# Reading the interface between a minibinder and an NAD(P)-binding domain

The starting design is a 65-residue minibinder that lays two helices against an NAD(P)-binding domain-containing protein from Pentapetalae.

Target: MDQILDYIEGGPKLRKWYGAPDLRSKDESASEEEDTPEEEENRDVVLVTDGDNEIGQMVILSLIVKRVRVKTLVKDKRVAMEAFGTYVEAMVGDAKDKTFLKKALRGVRALICPNEGFLCNIESWTGVEHVILLSQLPLYRDRTGIQAAINSNAKKQAEQDESVAKACGVPYTIIRTGVLKNTPGGKQGFSFEEGSAVKGTLSKEDAAFICVEALDNVPQKGLIFEVVNGTENVSSWQNRFATLMNKSQE

Starting design: GLNTEGMSPEEAAQYRKYKWKEALHKLSKQSAKFKKAAAKGSQKAKKHSKKSHRLFDESWELLKD

Predicted complex (target, then binder):
């Protein structure tokens, strides 16, 4: 039980109206849930589409410390509560269920998809202003022979989700990368050279970081780029995204 | 908050990003410990949950503004 955070709020209602998250304290001081009528109509929520995915969890952790309001889809709500506390609204449901999807997307301004397979289920994009998709499509397309047969479902899902992202009418960022590895993030640079995804790797922590940086760098229409770990140090991600966006328009 | 005394605005921004990445790494490690303990049904899962929540609070305070 949180001992004193309720005392440092000036007044509970002012915190709600100015968007300060009463729920970040993990306290059960809230009467019934974190609900305020305005939270559903404030389009400031980021949906991380897979909260059980390792990169998705790293994205969630990043968003929590950036004080972003987060929804995520998980298989087990209690495990999610123990992992993230009240900092995240975790939802359990079938992504193919239209009623569930409507609830999941309520209040959502942006989606971060740490893997493929989710976007093809969405029929209504109302209120969404940015879709961010981490994609390994270059790897799946590089496979041939028996390996291509084994990976055919993953390739199909990646192709479907990229196609939906491009066609949905919402600004989109498709981050294409190579093999995702458990190497520590923040210790390596990057390479944005086209064609590098089929040969290169990207740390899962770096992939999550780039997804979160993309959140603040909304393209006019869309952005697709490849990134792997490499030798280039990025001193300003705002400038890097601007450069990538200019290149993409050509 | 972070101590950026003596830094240019660009240096302070870079330092903040570095500290944010450092915090993320600590949180990711603790999250992995929680997941492992929870998958085993270990009572340590609650200990790791509490540590994760404490790290969230600490990171929240360190990295605001």
């Amino acid at each position: 039980m949180d001992q004193i955070l309720d005392y440092i709020e000036g007044g509970p209602k002012l915190r709600k109206w100015y968007g300060a998250p009463d729920l970040r304290s993990k306290d059960e001081s809230a009467s019934e849930e974190e609900d305020t009528p305005e939270e559903e109509e404030n389009r400031d929520v980021v949906l991380v589409t897979d909260g059980d995915n390792e990169i998705g969890q790293m994205v969630i952790l990043s968003l929590i410390v950036k004080r972003v309001r987060v929804k995520t889809l998980v298989k087990d709500k209690r495990v999610a509560m123990e992992a993230f506390g009240t900092y995240v609204e975790a939802m359990v449901g079938d992504a193919k269920d239209k009623t569930f999807l409507k609830k999941a997307l309520r209040g959502v301004r942006a989606l971060i998809c740490p893997n493929e397979g989710f976007l093809c289920n969405i029929e209504s994009w109302t209120g969404v202003e940015h879709v961010i998709l981490l994609s390994q499509l270059p790897l799946y397309r590089d496979r041939t022979g028996i390996q291509a047969a084994i990976n055919s479902n993953a390739k199909k899902q990646a192709e479907q989700d990229e196609s939906v992202a491009k066609a949905c009418g919402v600004p989109y960022t498709i981050i294409r990368t190579g093999v995702l590895k458990n190497t520590p993030g923040g210790k390596q640079g990057f390479s944005f050279e086209e064609g590098s995804a089929v040969k290169g790797t990207l740390s899962k922590e770096d992939a999550a970081f780039i997804c979160v940086e993309a959140l603040d760098n909304v393209p006019q229409k869309g952005l697709i780029f490849e990134v792997v770990n490499g030798t280039e140090n990025v001193s300003s991600w705002q400038n890097r995204f601007a450069t990538l966006m200019n290149k993409s328009q050509e | 908050g972070l101590n950026t005394e003596g830094m240019s605005p660009e240096e302070a921004a870079q330092y903040r990003k570095y500290k944010w990445k450092e915090a993320l790494h600590k949180l990711s490690k603790q999250s992995a410990k929680f997941k492992k303990a929870a998958a085993k049904g270990s009572q340590k899962a609650k200990k790791h949950s509490k540590k994760s929540h404490r790290l969230f609070d600490e990171s929240w305070e360190l990295l605001k503004d």

On binder helix 1, W20 lies among target S62, V65, K66, F209 and V212, while F34 meets target V79, E82 and A83. On helix 2, F56 rests against a hydrophobic patch of target L61, I64, F84 and Y87.

All structures and outcomes here come from computation, not experiment. Each variant is compared with its parent, the best design so far, and residues belong to the binder unless marked as the target's.

## The contact faces of both helices

Is the K35E/F56H variant predicted to bind worse? Yes, worse. In the parent, K35 hydrogen-bonds to target Q57 and F56 covers the hydrophobic patch. The more polar histidine may suit that patch poorly, but the variant cannot be placed reliably, and neither substitution is isolated.

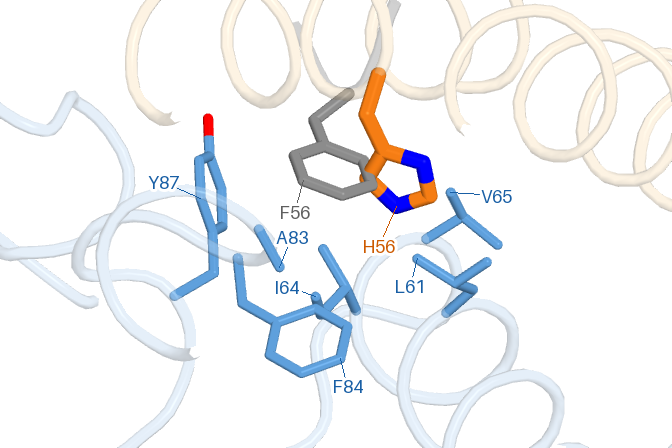
F56H, laid onto the parent's pose near target L61, I64, F84 and Y87, with the old side chain gray, the new orange and target residues blue. The close-ups each come from a single predicted structure, whose polar contacts are dashed; the text counts only contacts that most of the models share.

Do F34I, E61P and L63I tend to improve or spoil predicted binding? They tend to spoil it. No dependable pose emerges. E61 has no steady target contact, but proline could disrupt helix 2. The isoleucines may also fit less well where F34 meets target V79 and L63 meets target V65.

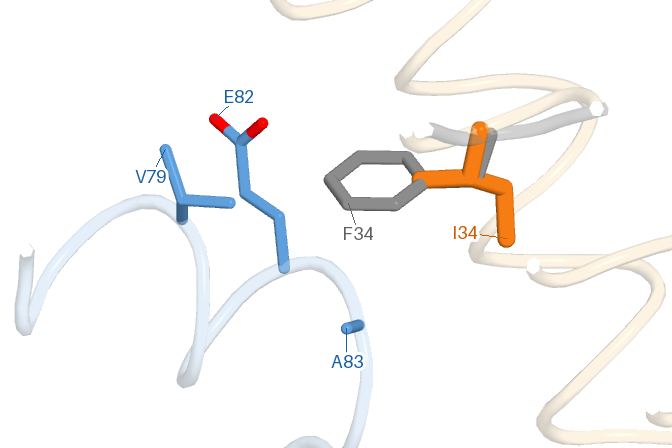
F34I, laid onto the parent's pose beside target V79, E82 and A83.

Is L27F/K35G/E61R expected to enhance affinity, reduce it or leave it alone? To reduce it. L27 only grazes target L61 and V65, and where the larger ring would sit is uncertain. Glycine removes the side chain that bonds to target Q57 and may loosen helix 1.

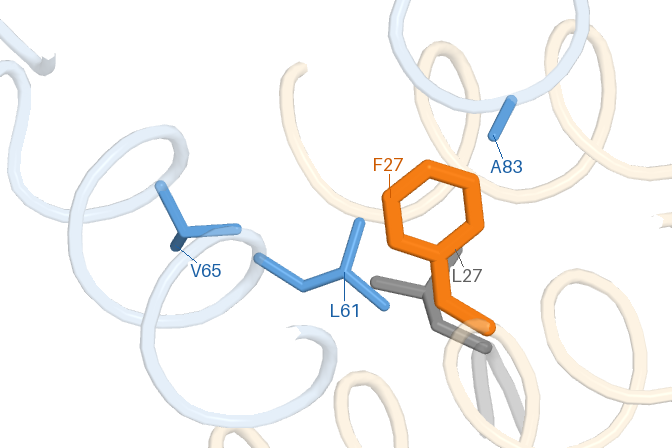
L27F beside target L61, V65 and A83.

Will W20L/H53M/W60Y bind worse in the model? Yes, worse. Two large tryptophans shrink, and methionine cannot reproduce the hydrogen bonds from H53 to the backbone of target E82 and G85. Any of these could matter, as the variant has no trustworthy pose.

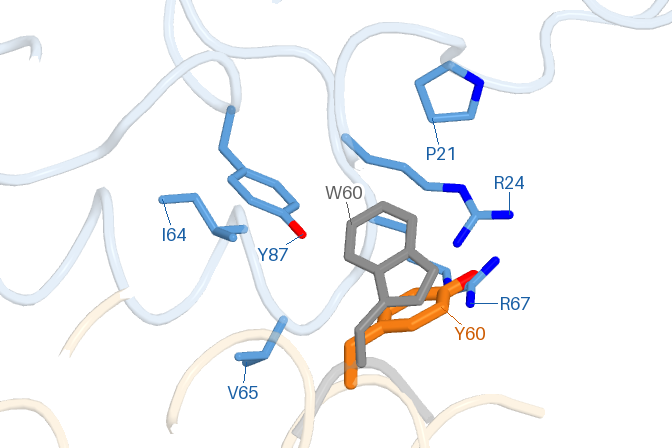
W60Y, laid onto the parent's pose near target P21, I64, R67 and Y87.

Do K21M and K35R improve or spoil predicted binding? They improve it greatly, and this variant becomes the parent. K21 touches only target F209, whereas M21 also reaches target G185, G186 and E205. R35 stays against target Q57 without lysine's hydrogen bond. Methionine's broader, uncharged packing is a plausible cause, though the substitutions arrive together and the binder shifts.

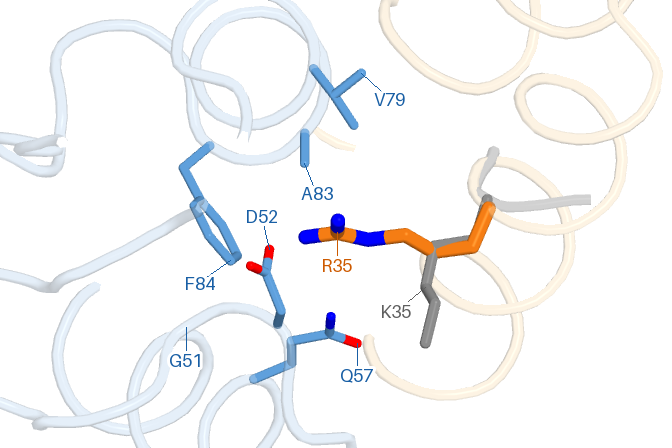
K35R near target Q57, V79, A83 and F84.

How does S59D/L63R rate in the model: affinity-enhancing, affinity-reducing or neutral? Strongly affinity-reducing. Both new side chains lie against target V65, previously met by serine and brushed by leucine, and the binder moves. Crowding charges around a nonpolar valine probably carries a desolvation cost.

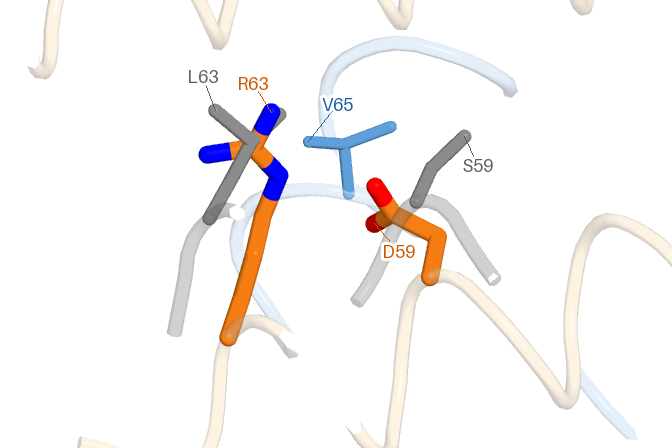
S59D and L63R around target V65.

Is L24S/S49T expected to bind worse? Yes, far worse. In the parent, L24 contacts target M58 and E205, and S49 hydrogen-bonds to the backbone of target E82. Serine gives up nonpolar bulk and threonine is less comfortable in a helix, though without a reliable pose both explanations are tentative.

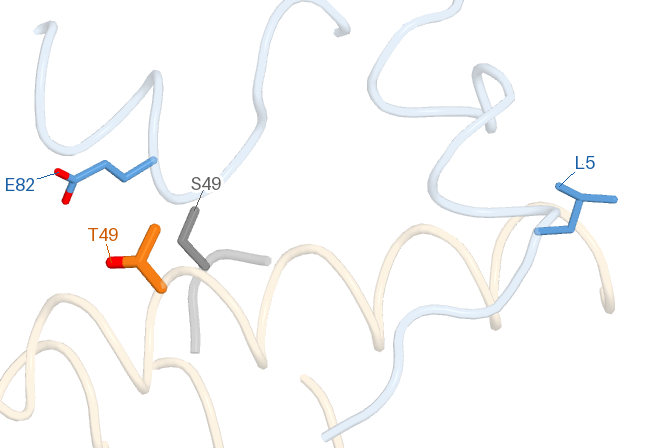
S49T near target L5 and E82.

Do M21H and D57N help or harm modelled binding? They harm it severely. Histidine may not match methionine's flexible fit beside target F209. D57 forms a salt bridge with target R67 and a hydrogen bond with target Y87, and neutral asparagine cannot keep the bridge. The variant's own contacts are unresolved.

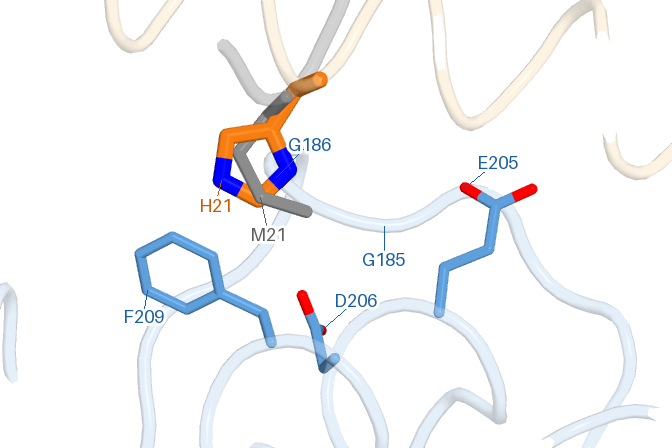
M21H among target G185, G186, E205, D206 and F209.

## The surface around target F84

Is F56N/L63Y predicted to raise affinity, lower it or do neither? To lower it sharply. A small polar amide replaces the ring on the hydrophobic patch, while tyrosine adds bulk near target V65. Lost nonpolar packing seems likely, although the model finds no convincing placement.

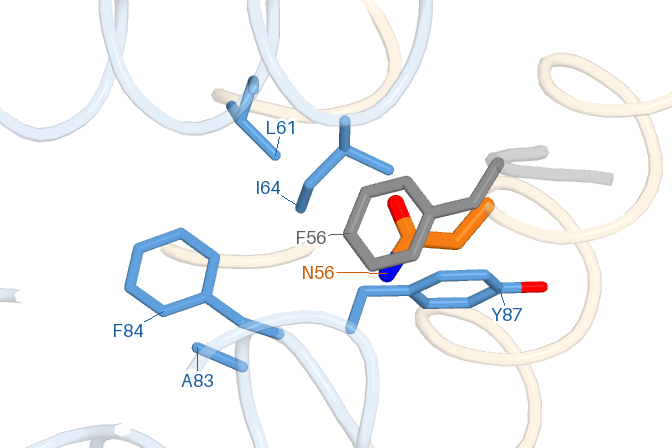
F56N beside target L61, I64, F84 and Y87.

Is F56A alone going to bind worse in the model? Yes, far worse. Alanine loses the ring's contacts with target L61, I64, F84 and Y87 and merely brushes target W17. S49 and H53 also lose contacts with target E82, suggesting that F56 anchors the surrounding interface.

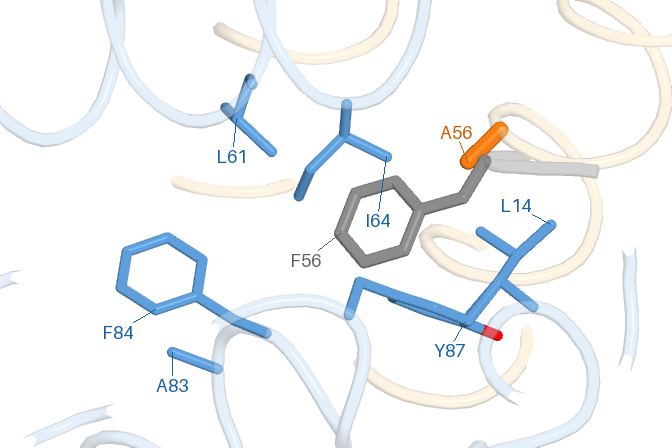
F56A with target L61, I64, F84 and Y87.

Do L24N, S49R and F56I improve or spoil predicted binding? They spoil it badly. I56 retains part of the patch but misses target I64. N24 trades target M58 and E205 for a hydrogen bond to target S62, and R49 loses serine's bond to the target backbone. The binder shifts and M21 loses much of its packing, so new polar contacts apparently fail to compensate.

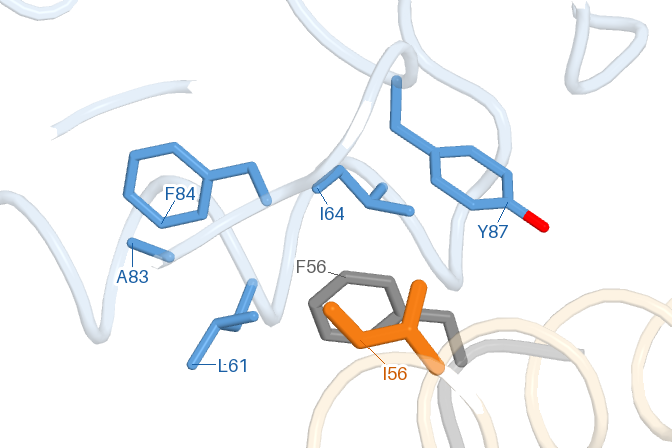
F56I near target L61, I64, F84 and Y87.

Does L24K/L27D/R35P enhance, reduce or preserve computed affinity? It reduces it greatly. Charges replace leucines that rest on target M58 and L61, and proline enters helix 1 beside target Q57. Each could be damaging, and no dependable structure is available to separate them.

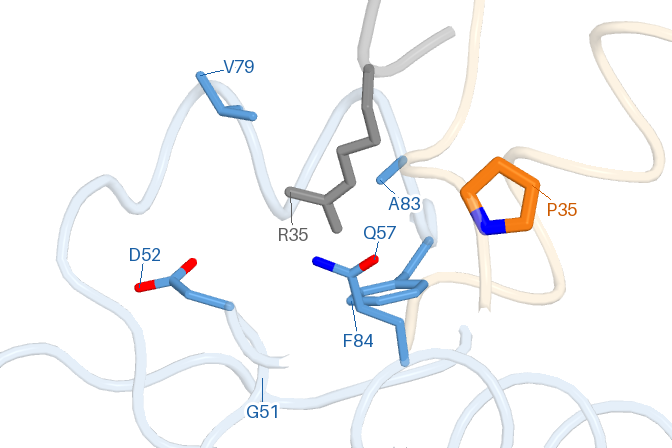
R35P, laid onto the parent's pose near target Q57, V79, A83 and F84.

Is R35F predicted to bind worse? No, better, and it is carried forward. Arginine contacts only target Q57. Phenylalanine keeps that contact and adds target V79, A83 and F84, so the gain probably comes from covering nonpolar surface that arginine leaves unused.

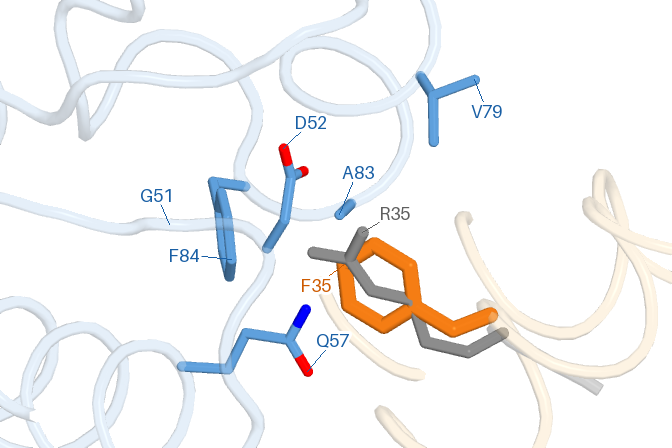
R35F among target Q57, V79, A83 and F84.

## The surfaces around target F209 and V65

Does K17E tend to improve or spoil modelled binding? It tends to spoil it. K17 lies against target F209 and hydrogen-bonds to the backbone of target V234. Glutamate loses both interactions and sits close to target E213, where the negative charges probably repel.

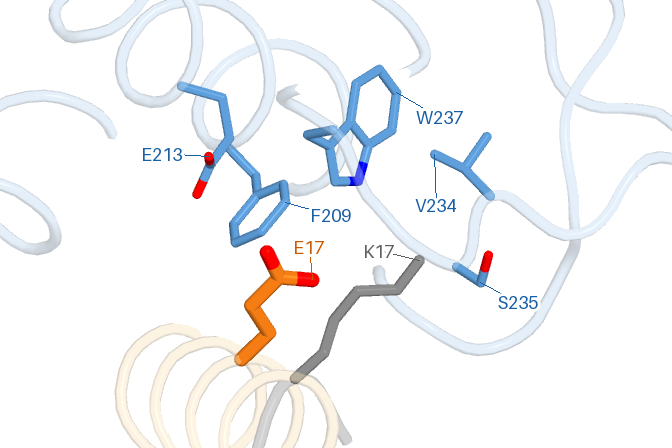
K17E near target F209, E213 and V234.

Is W60I predicted to be affinity-enhancing, affinity-reducing or neutral? About neutral, so the parent stays. W60 contacts only target R67 in this parent, while isoleucine also meets target I64, V65 and Y87. The contacts do not explain why this wider reach brings no gain.

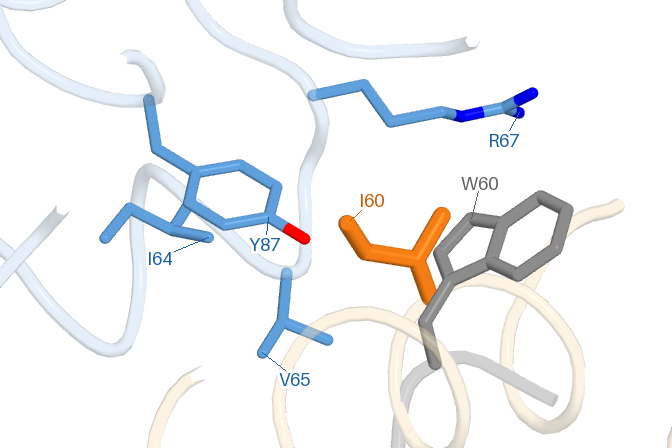
W60I beside target I64, V65, R67 and Y87.

Is W20F/S52L/W60I expected to bind worse? No, better, and all three substitutions are kept. F20 preserves tryptophan's contacts with target S62, V65, K66 and F209. L52 settles against target A83, which serine scarcely reaches, and I60 again spreads its contacts. Since W60I alone is neutral, the gain presumably involves F20, L52 or the combination.

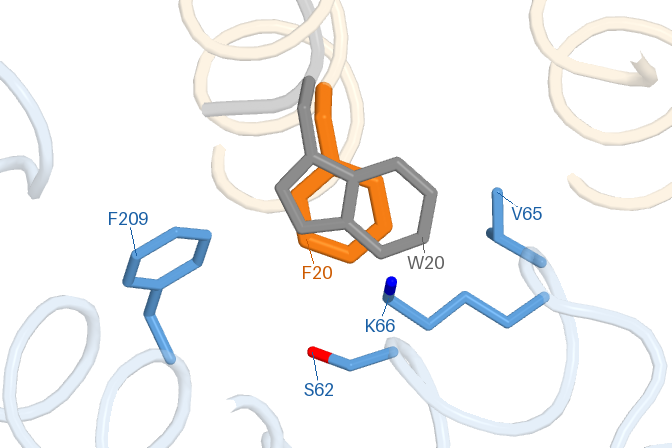
W20F among target S62, V65, K66 and F209.

Do K17M and M21R improve or spoil predicted binding? They seem to do neither, and are not kept. Both positions still touch target F209. M17 loses the hydrogen bond to target V234, while R21 exchanges methionine's other contacts for a salt bridge with target D206. Gains and losses may cancel.

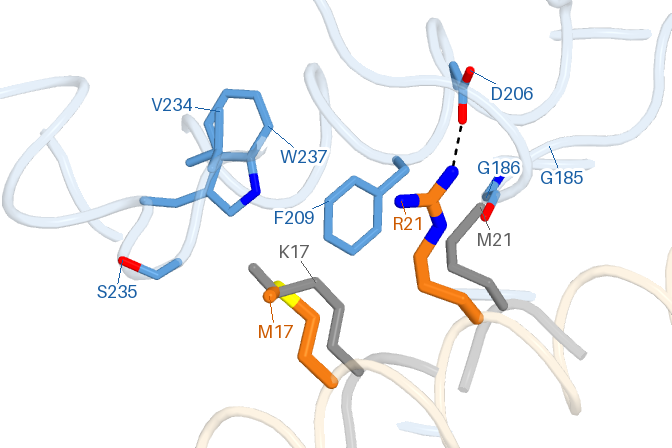
K17M and M21R near target G185, G186, D206, F209 and V234.

## The whole interface

The best design carries W20F, K21M, K35F, S52L and W60I relative to the start, and is predicted to bind far better, with a confidently modelled interface.

Final design: GLNTEGMSPEEAAQYRKYKFMEALHKLSKQSAKFFKAAAKGSQKAKKHSKKLHRLFDESIELLKD

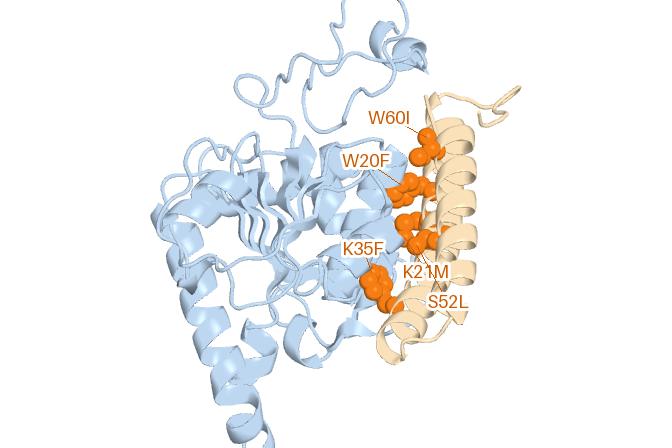
The final complex, with the target pale blue, the binder pale orange and side chains that differ from the start as orange spheres.

The predictions favor nonpolar coverage from both helices. The clearest cases are phenylalanines at binder positions 56, on target L61, I64, F84 and Y87, and 35, reaching target V79, A83 and F84. At position 17, near target E213, lysine is preferred to glutamate.

Combined substitutions give weaker support for aromatic rings at 20 and 34, methionine at 21 (arginine may also serve) and leucines at 24, 27 and 52. Position 60 accepts tryptophan or isoleucine. Around this packing, the best design keeps hydrogen bonds from H25 to target E205, from S49 and H53 to target E82, and from D57 to target Y87.

The predictions disfavor shrinking F56. They also argue, less directly, against polar replacements at 24, 27 or 56, charges against target V65, and proline or glycine within the helices.